# Editing a minibinder against UPF0102 protein CEN91_290

The target is UPF0102 protein CEN91_290 from Candidatus Berkelbacteria, possibly a single domain of it: MTFFRKRLGRIGEDLACQHLQNNGYQILQRNYSNKIGEIDIISKKGDCLVFVEVKTKTQDEFGSPLEMIDLKKQRKLIKCIQYYFVENELNEDNVDCRIDAISVEVDYNGKLIHLEHIENAVER

The starting design is a 67-residue minibinder: SRESLFVRIIKLLFDIIIDIADYIKHHHHHHHHHHHHHHDHDIIDDIVDSLIDLLIRLYRRYLRANQ

Predicted starting complex, target first:
């Protein structure tokens, strides 16, 4: 991963967090990781846990947030979330949760052009 | 904090499953090309998914029994 792509990723996550906070989400954790994988943002809206994957792209890149999470990555993300539930002694039967995707499009200076938030982007 | 012994065991089994899977995938690097190597990783991932699904089922039974 190039230094430029690392910086874009940080900018995109900051913008995604701002979007979530502006829309009534509480940010619980950023850049969570375990042995299975990583989750960009763990948030809460009302009584629902919302796991958010963020992809930052420049203005000339195409694709929806769903096209940025292939099936193999989706399966890994689901297992990573299951580990999070065990780690925090949570029960999926009693806790509403979902997996969202946020696509952040920025210009080459990192300024926001467009943000697309797809709720329930990954079926669990 | 006071994490139950059962939860600690489940987390340990998760860790072991992932470590073994990573070790096996690393040993397949000797054949560096081709679709065959790619299919071997898919099989390992499917086995890992099945084992993790079993662990989650055990965890959920534990939670129901301790409500």
């Amino acid at each position: 991963m190039t230094f430029f792509r690392k910086r874009l990723g940080r900018i995109g996550e900051d913008l995604a967090c701002q979007h979530l906070q502006n829309n009534g989400y509480q940010i619980l954790q950023r850049n969570y990781s375990n042995k299975i994988g990583e989750i960009d943002i763990i948030s809460k809206k009302g009584d629902c846990l919302v796991f958010v994957e963020v992809k930052t792209k420049t203005q000339d890149e195409f694709g929806s947030p769903l096209e940025m999470i292939d099936l193999k990555k989706q399966r890994k993300l689901i297992k990573c979330i299951q580990y999070y539930f065990v780690e925090n002694e949570l029960n999926e039967d009693n806790v509403d949760c979902r997996i969202d995707a946020i696509s952040v499009e920025v210009d080459y200076n990192g300024k926001l052009i467009h943000l697309e938030h797809i709720e329930n982007a990954v079926e669990r | 904090s006071r994490e139950s012994l059962f939860v600690r065991i489940i987390k340990l089994l998760f860790d072991i499953i992932i470590d073994i899977a990573d070790y096996i995938k690393h040993h397949h690097h000797h054949h560096h090309h081709h679709h065959h190597h790619h299919h071997d990783h898919d099989i390992i991932d499917d086995i890992v998914d099945s084992l993790i699904d079993l662990l989650i089922r055990l965890y959920r039974r534990y939670l129901r029994a301790n409500q």

The site centres on a helical stretch of the target from K72 to E87, along with the following loop, E89 to N94, and another loop bearing K35 and I36. Binder helix 1 lies against K35, I36, Y83, V86 and E87. Helix 2 runs from the basic K72, R75 and K79 to the acidic E92 and D93.

Every structure here is a prediction, and every statement about binding is inferred from those predictions without measurement. Each variant is compared with the template, the best design up to that point. Edited positions always belong to the binder.

## Helix 1 and the middle of helix 2

K11F lowers predicted affinity. The original lysine lies along the target's Y83 and E87, whereas the phenylalanine variant cannot be placed reliably on the target. A rigid ring may fit poorly where a flexible chain lay, but no dependable contacts are available to confirm this. The starting design remains the template.

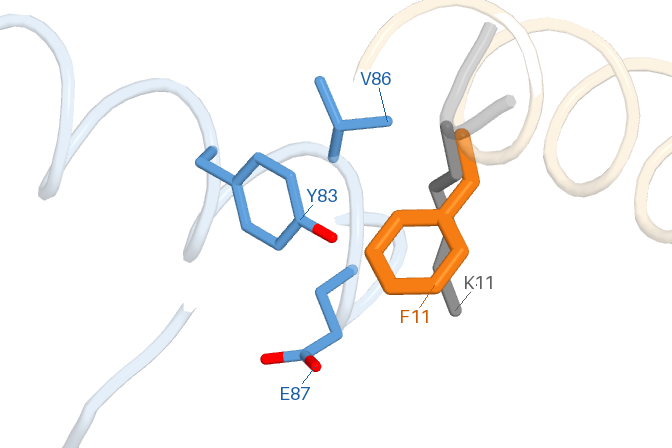
K11F near target Y83, V86 and E87, with the old side chain in gray, the new one in orange and target residues in blue. Throughout, dashed lines are the polar contacts of just the one model drawn; a bond that most other predictions lack is treated as absent in the text.

I10P+R60K also gives lower predicted affinity and is dropped. Proline keeps the isoleucine's contact with target V86, and lysine pairs with both E92 and D93 where arginine paired with E92. Elsewhere, binder F14 reaches Q82, but Y59 loses its hydrogen bond to the L90 backbone and L63 leaves N91. Proline lacks the amide hydrogen a helix needs, making it a plausible cause, though the two edits cannot be separated.

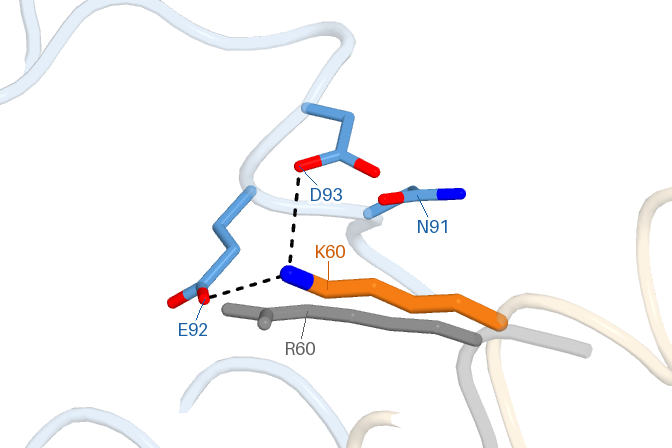
R60K beside target N91, E92 and D93.

With I56V, predicted affinity is about the same, so the template stands. Valine, one carbon smaller, rests against target Q82 as isoleucine did, suggesting that the extra carbon adds little.

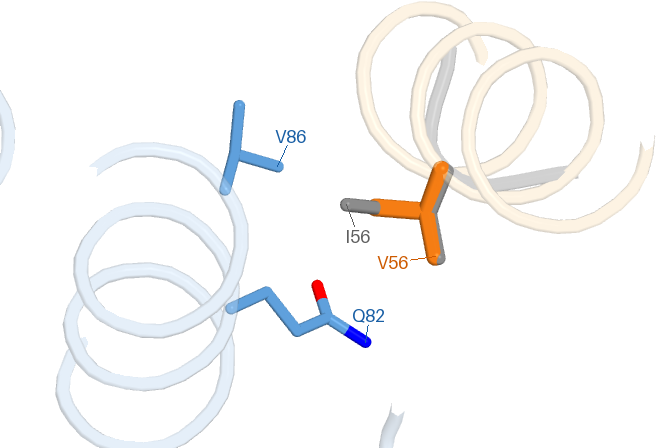
I56V with target Q82 and V86.

## The binder's ends

R2K makes no appreciable difference to predicted affinity and is not kept. Arginine in this N-terminal loop only grazes target E89, and lysine makes no lasting contact.

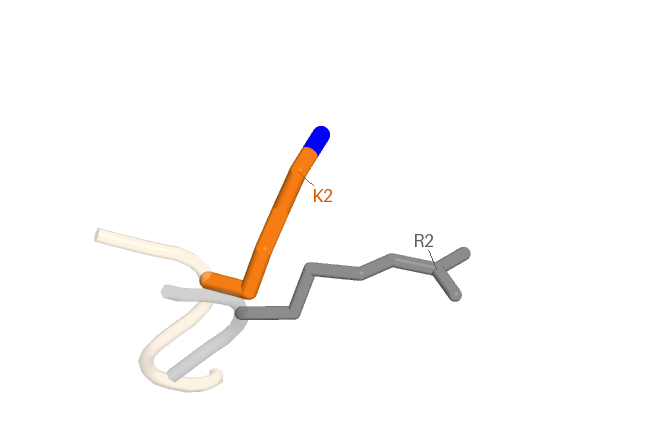
R2K, with no target residue close enough to draw.

R2N likewise leaves predicted affinity level, and the template keeps R2. Asparagine brushes E89 much as arginine does. A positive charge here seems to matter little, despite the nearby acid.

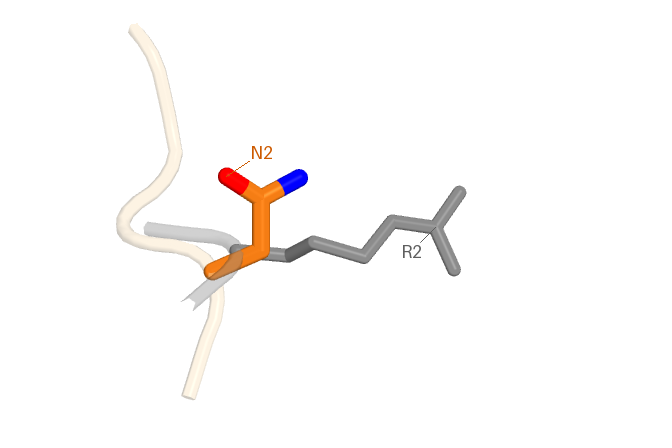
R2N, with no target residue in drawing range.

Predicted affinity holds steady for Q67T, which is set aside. Neither glutamine nor threonine at the C-terminus engages the target consistently.

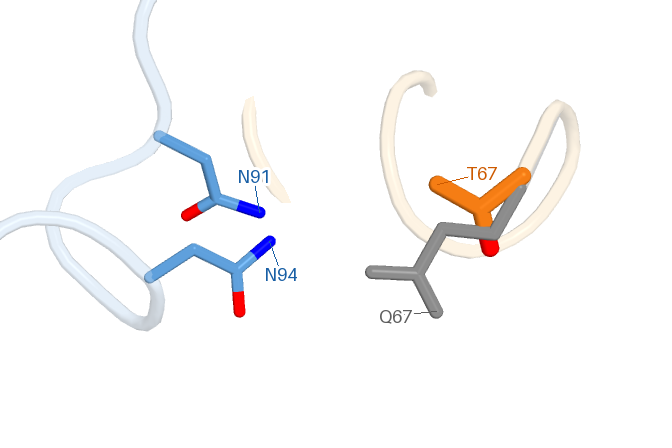
Q67T near target N91 and N94.

## The basic patch and its neighbours

D49V brings predicted affinity down. The aspartate in helix 2 forms a salt bridge with target R75 and lies against K79, while the valine variant has no trustworthy modelled position. Valine gives up the charge, is probably too short to offer much packing in exchange, and is less suited to helices than most hydrophobic residues. The edit is discarded.

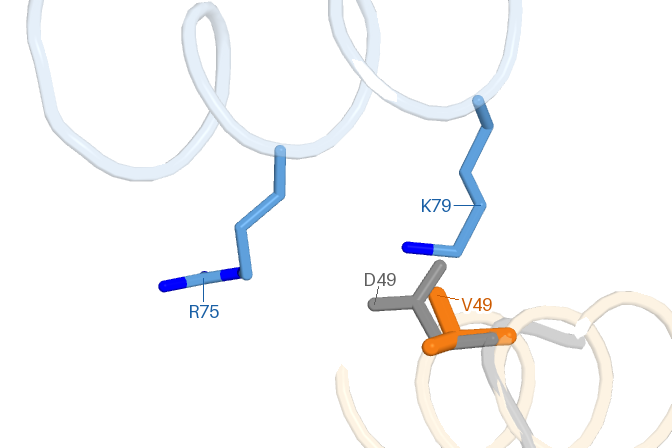
D49V facing target R75 and K79.

For K11H+D46E, predicted affinity is lower, and neither edit is kept. In the template, K11 contacts target Y83 and E87, and D46 just reaches R75. The variant's placement is too uncertain to read new contacts from. A second ring at position 11 echoes K11F, but D46E could also be responsible.

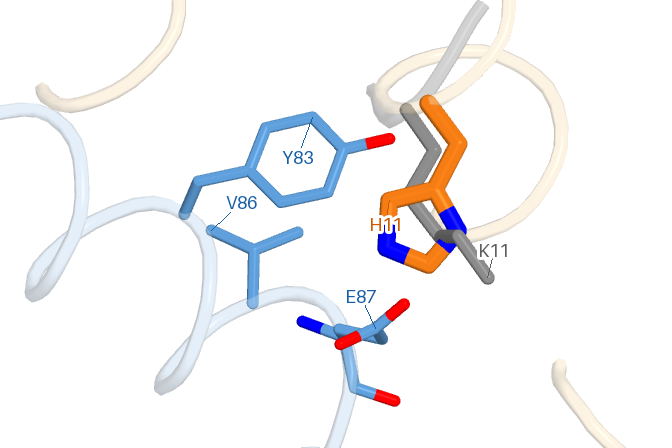
K11H with target Y83, V86 and E87.

## The target's acidic loop

R64A leaves predicted affinity essentially unchanged and is not adopted. Alanine loses the salt bridge to target D93, but binder R60 picks up that partner, and the backbone of D45 gains a hydrogen bond to R75. An exposed ion pair may be dispensable when a neighbour can take it over.

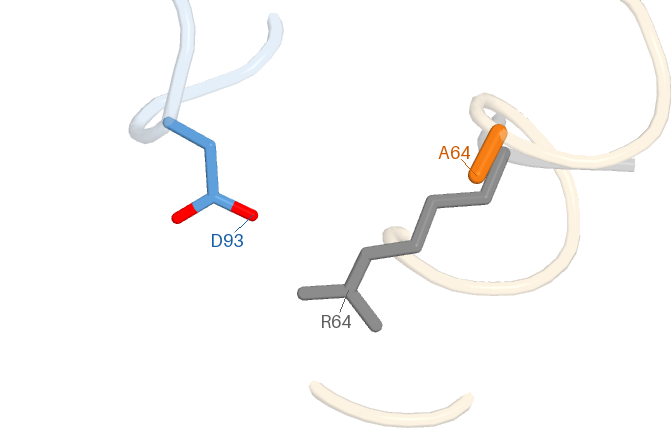
R64A opposite target D93.

Y59W is neutral for predicted affinity, so tyrosine stays. This helix 2 residue hydrogen-bonds to the backbone of target F85 and L90, and sits against V86 and E89. Tryptophan gives up those bonds but keeps the packing, and the bond from the D45 backbone to R75 appears again. A large ring may be enough to fill this spot.

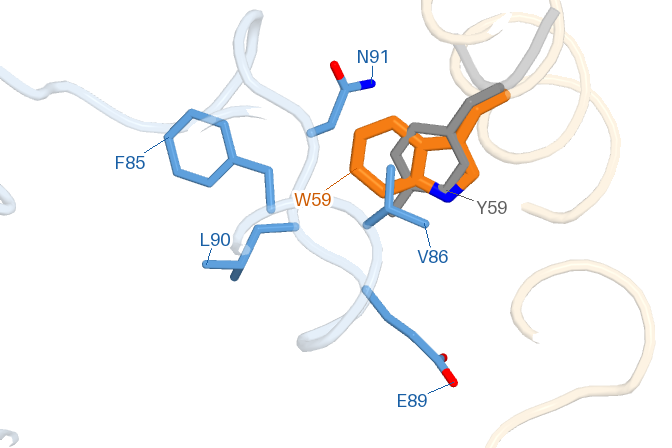
Y59W among target F85, V86, E89, L90 and N91.

Y59I reduces predicted affinity and is rejected. Isoleucine retains only the contact with target V86. Other contacts go too: binder I10 with V86, I18 with I36, and L63 with N91. Since tryptophan manages without the hydrogen bonds, the likelier problem is the loss of a broad aromatic surface that helps seat both helices.

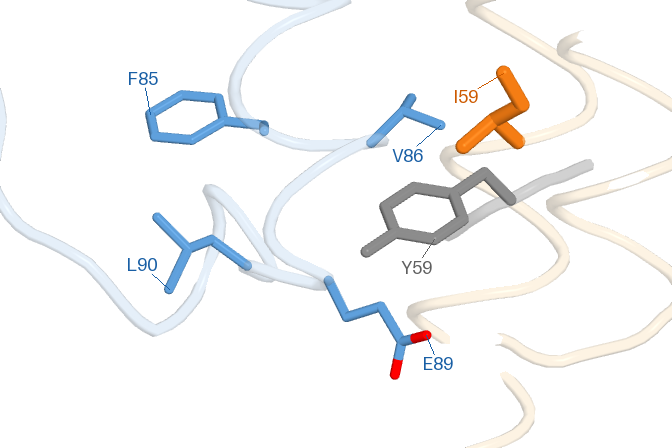
Y59I with target F85, V86, E89 and L90.

E3Q raises predicted affinity. The glutamate in the binder's N-terminal loop only skims target E89, whereas glutamine hydrogen-bonds to the backbone of E87. Binder R60 also gains a salt bridge to D93. Swapping an acid for its amide probably eases repulsion from these target glutamates while supplying a hydrogen-bond donor. This variant becomes the template.

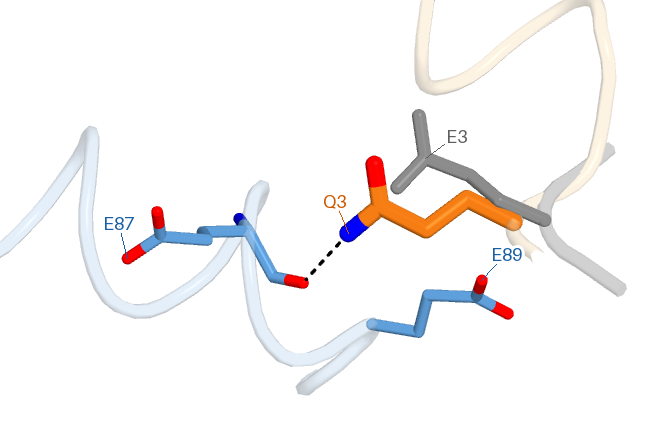
E3Q next to target E87 and E89.

## Along the two helices

After I18V, predicted affinity is much as before, and I18 is retained. In this template, the helix 1 isoleucine touches target I36, while valine touches K35 instead. The salt bridge from binder R64 to D93 also lapses. Either small hydrophobic side chain seems adequate against this loop.

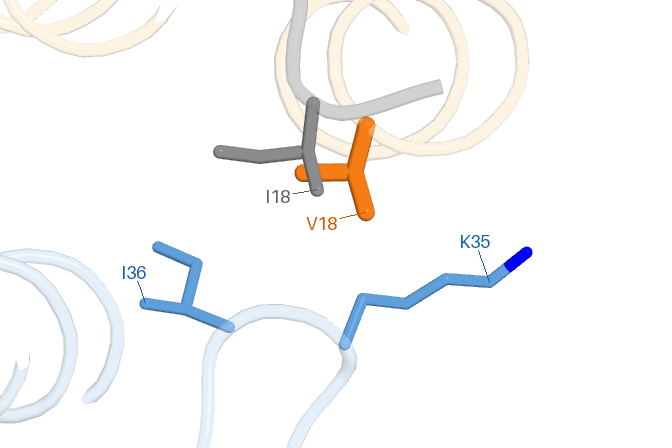
I18V beside target K35 and I36.

D49Y increases predicted affinity. Aspartate here forms salt bridges with target R75 and K79, and tyrosine replaces them by lying across R75, K76 and K79. Binder D15 gains a hydrogen bond to Y83, while R64 loses its bridge to D93. Arginine and lysine have long hydrocarbon stems and cationic tips, both of which can suit an aromatic ring. That would explain why tyrosine can repay the lost charge when valine could not. The template now carries E3Q+D49Y.

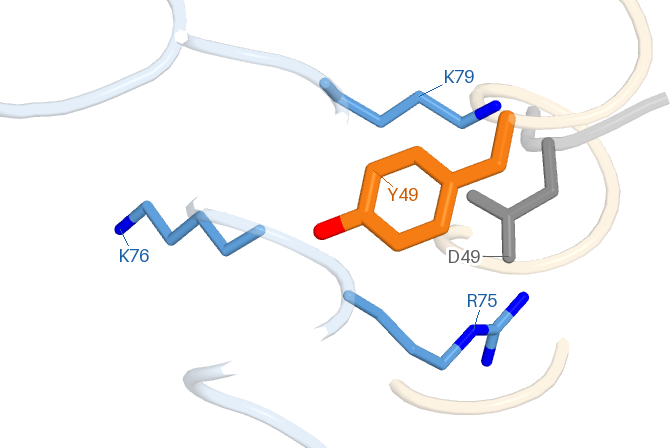
D49Y against target R75, K76 and K79.

H31R has no real effect on predicted affinity and is left out. This helix 1 position makes no sustained target contact with either side chain.

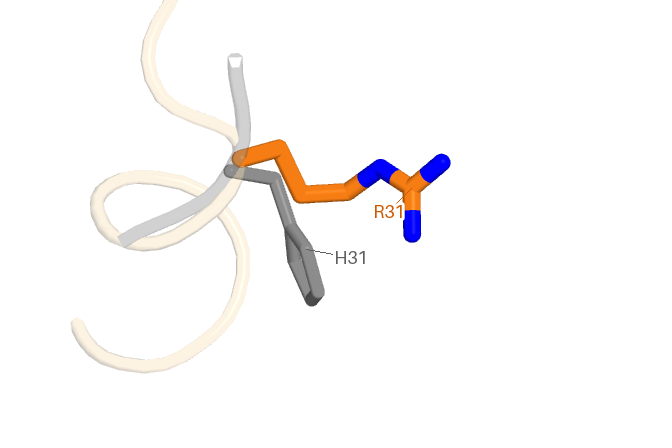
H31R, with no target residue near enough to show.

Predicted affinity stays about level with I52E, which is not carried forward. Glutamate leans on target K79 as isoleucine did, without forming a salt bridge. Placing an acid next to a lysine does not guarantee an ion pair.

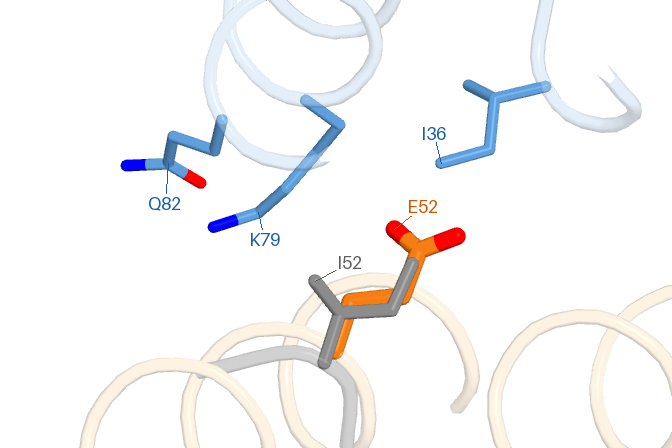
I52E near target I36, K79 and Q82.

## The two target loops and their surroundings

I18E+L63F sends predicted affinity far lower and is abandoned. Glutamate keeps the isoleucine's contacts with target K35 and I36. Near the end of helix 2, phenylalanine extends the leucine's contact with N91 to E89 and L90. Binder R64 regains D93, while D15 loses its bond to Y83. These contacts do not explain so large a fall. A charge against hydrophobic I36 or a bulky ring at the acidic loop could be costly, but neither is tested alone.

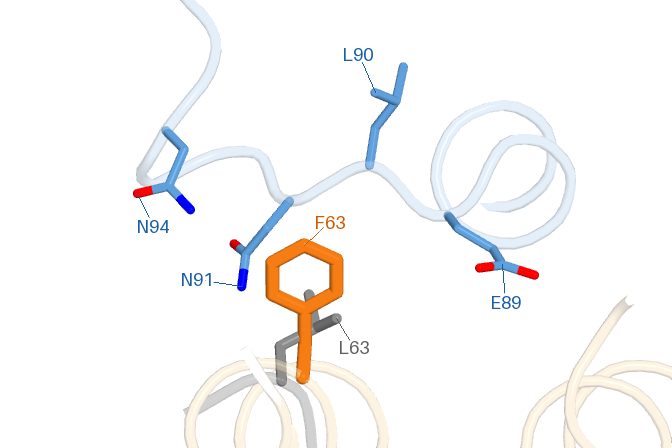
L63F with target E89, L90, N91 and N94.

Predicted affinity is higher for K11L+L63K. Leucine at position 11 keeps the lysine's contacts with target Y83 and E87 and adds V86. Lysine at position 63 still touches N91 and now hydrogen-bonds to the E89 backbone. The backbone of binder S4 also bonds to E89, and R64 pairs with D93 again.

Leucine may fit the hydrophobic surface in a way the rings tried at position 11 cannot, and lysine plausibly suits an acidic loop. The gain belongs to the pair, and both edits join the template.

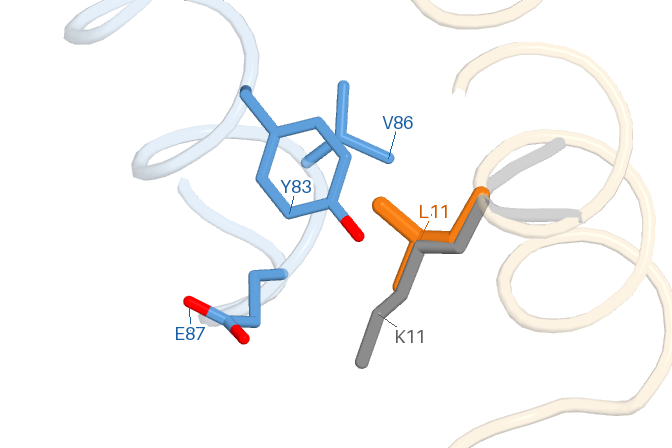
K11L against target Y83, V86 and E87.

With S4V+Q67L, predicted affinity falls, so the template is unchanged. Serine's backbone hydrogen bond to target E89 gives way to a glancing contact from valine. Q67 brushes N91 and N94, and leucine brushes only N94. Binder Q3 and K63 lose their bonds to the target backbone, and Y59 loses contact with E89. The clustering of losses suggests that valine disturbs the N-terminal loop, although Q67L cannot be excluded.

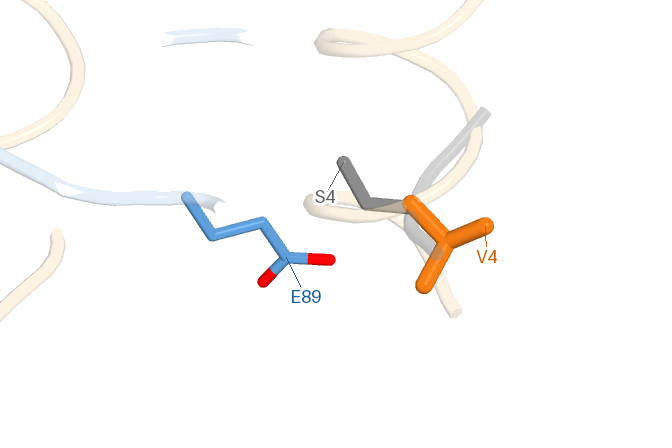
S4V beside target E89.

## The whole interface

The best design combines E3Q+K11L+D49Y+L63K: SRQSLFVRIILLLFDIIIDIADYIKHHHHHHHHHHHHHHDHDIIDDIVYSLIDLLIRLYRRYKRANQ

Its predicted affinity is far higher than that of the starting design, and its interface is modelled with confidence.

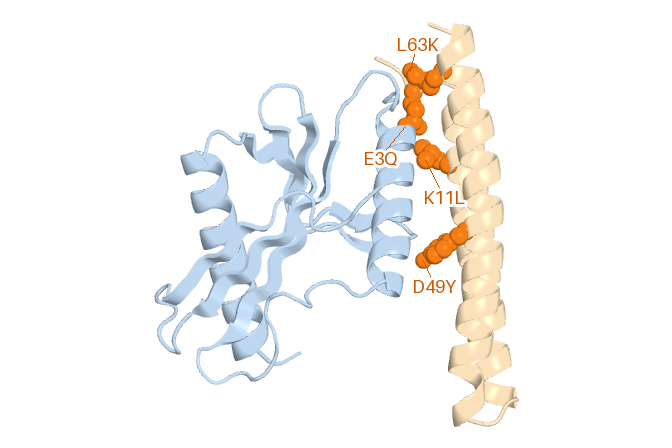
The final complex, with the target in pale blue, the binder in pale orange and the side chains that differ from the start as orange spheres.

The predictions favor a hydrophobic face on helix 1, with binder V7, I10, L11, F14 and I18 covering target V86, Y83 and I36. On helix 2, they favor tyrosine at position 49, across R75 and K79, and a large aromatic at position 59, beside V86 and E89.

Polar contacts surround this packing. Binder D19, D42, D46 and D53 pair with target K35, K72, R75 and K79, respectively, though their individual worth is not isolated. Around the target's acidic stretch, the models prefer neutral or basic partners: Q3, S4 and K63 hydrogen-bond with E87 or E89, while R60 and R64 pair with E92 and D93. Positions 2, 18, 31, 52, 56, 64 and 67 each tolerate the single edits tried.

The predictions argue against phenylalanine at 11, valine at 49, isoleucine at 59 and an acid at 3. Proline at 10, histidine at 11, valine at 4, glutamate at 18 and phenylalanine at 63 also warrant caution, though each is disfavored only as part of a pair.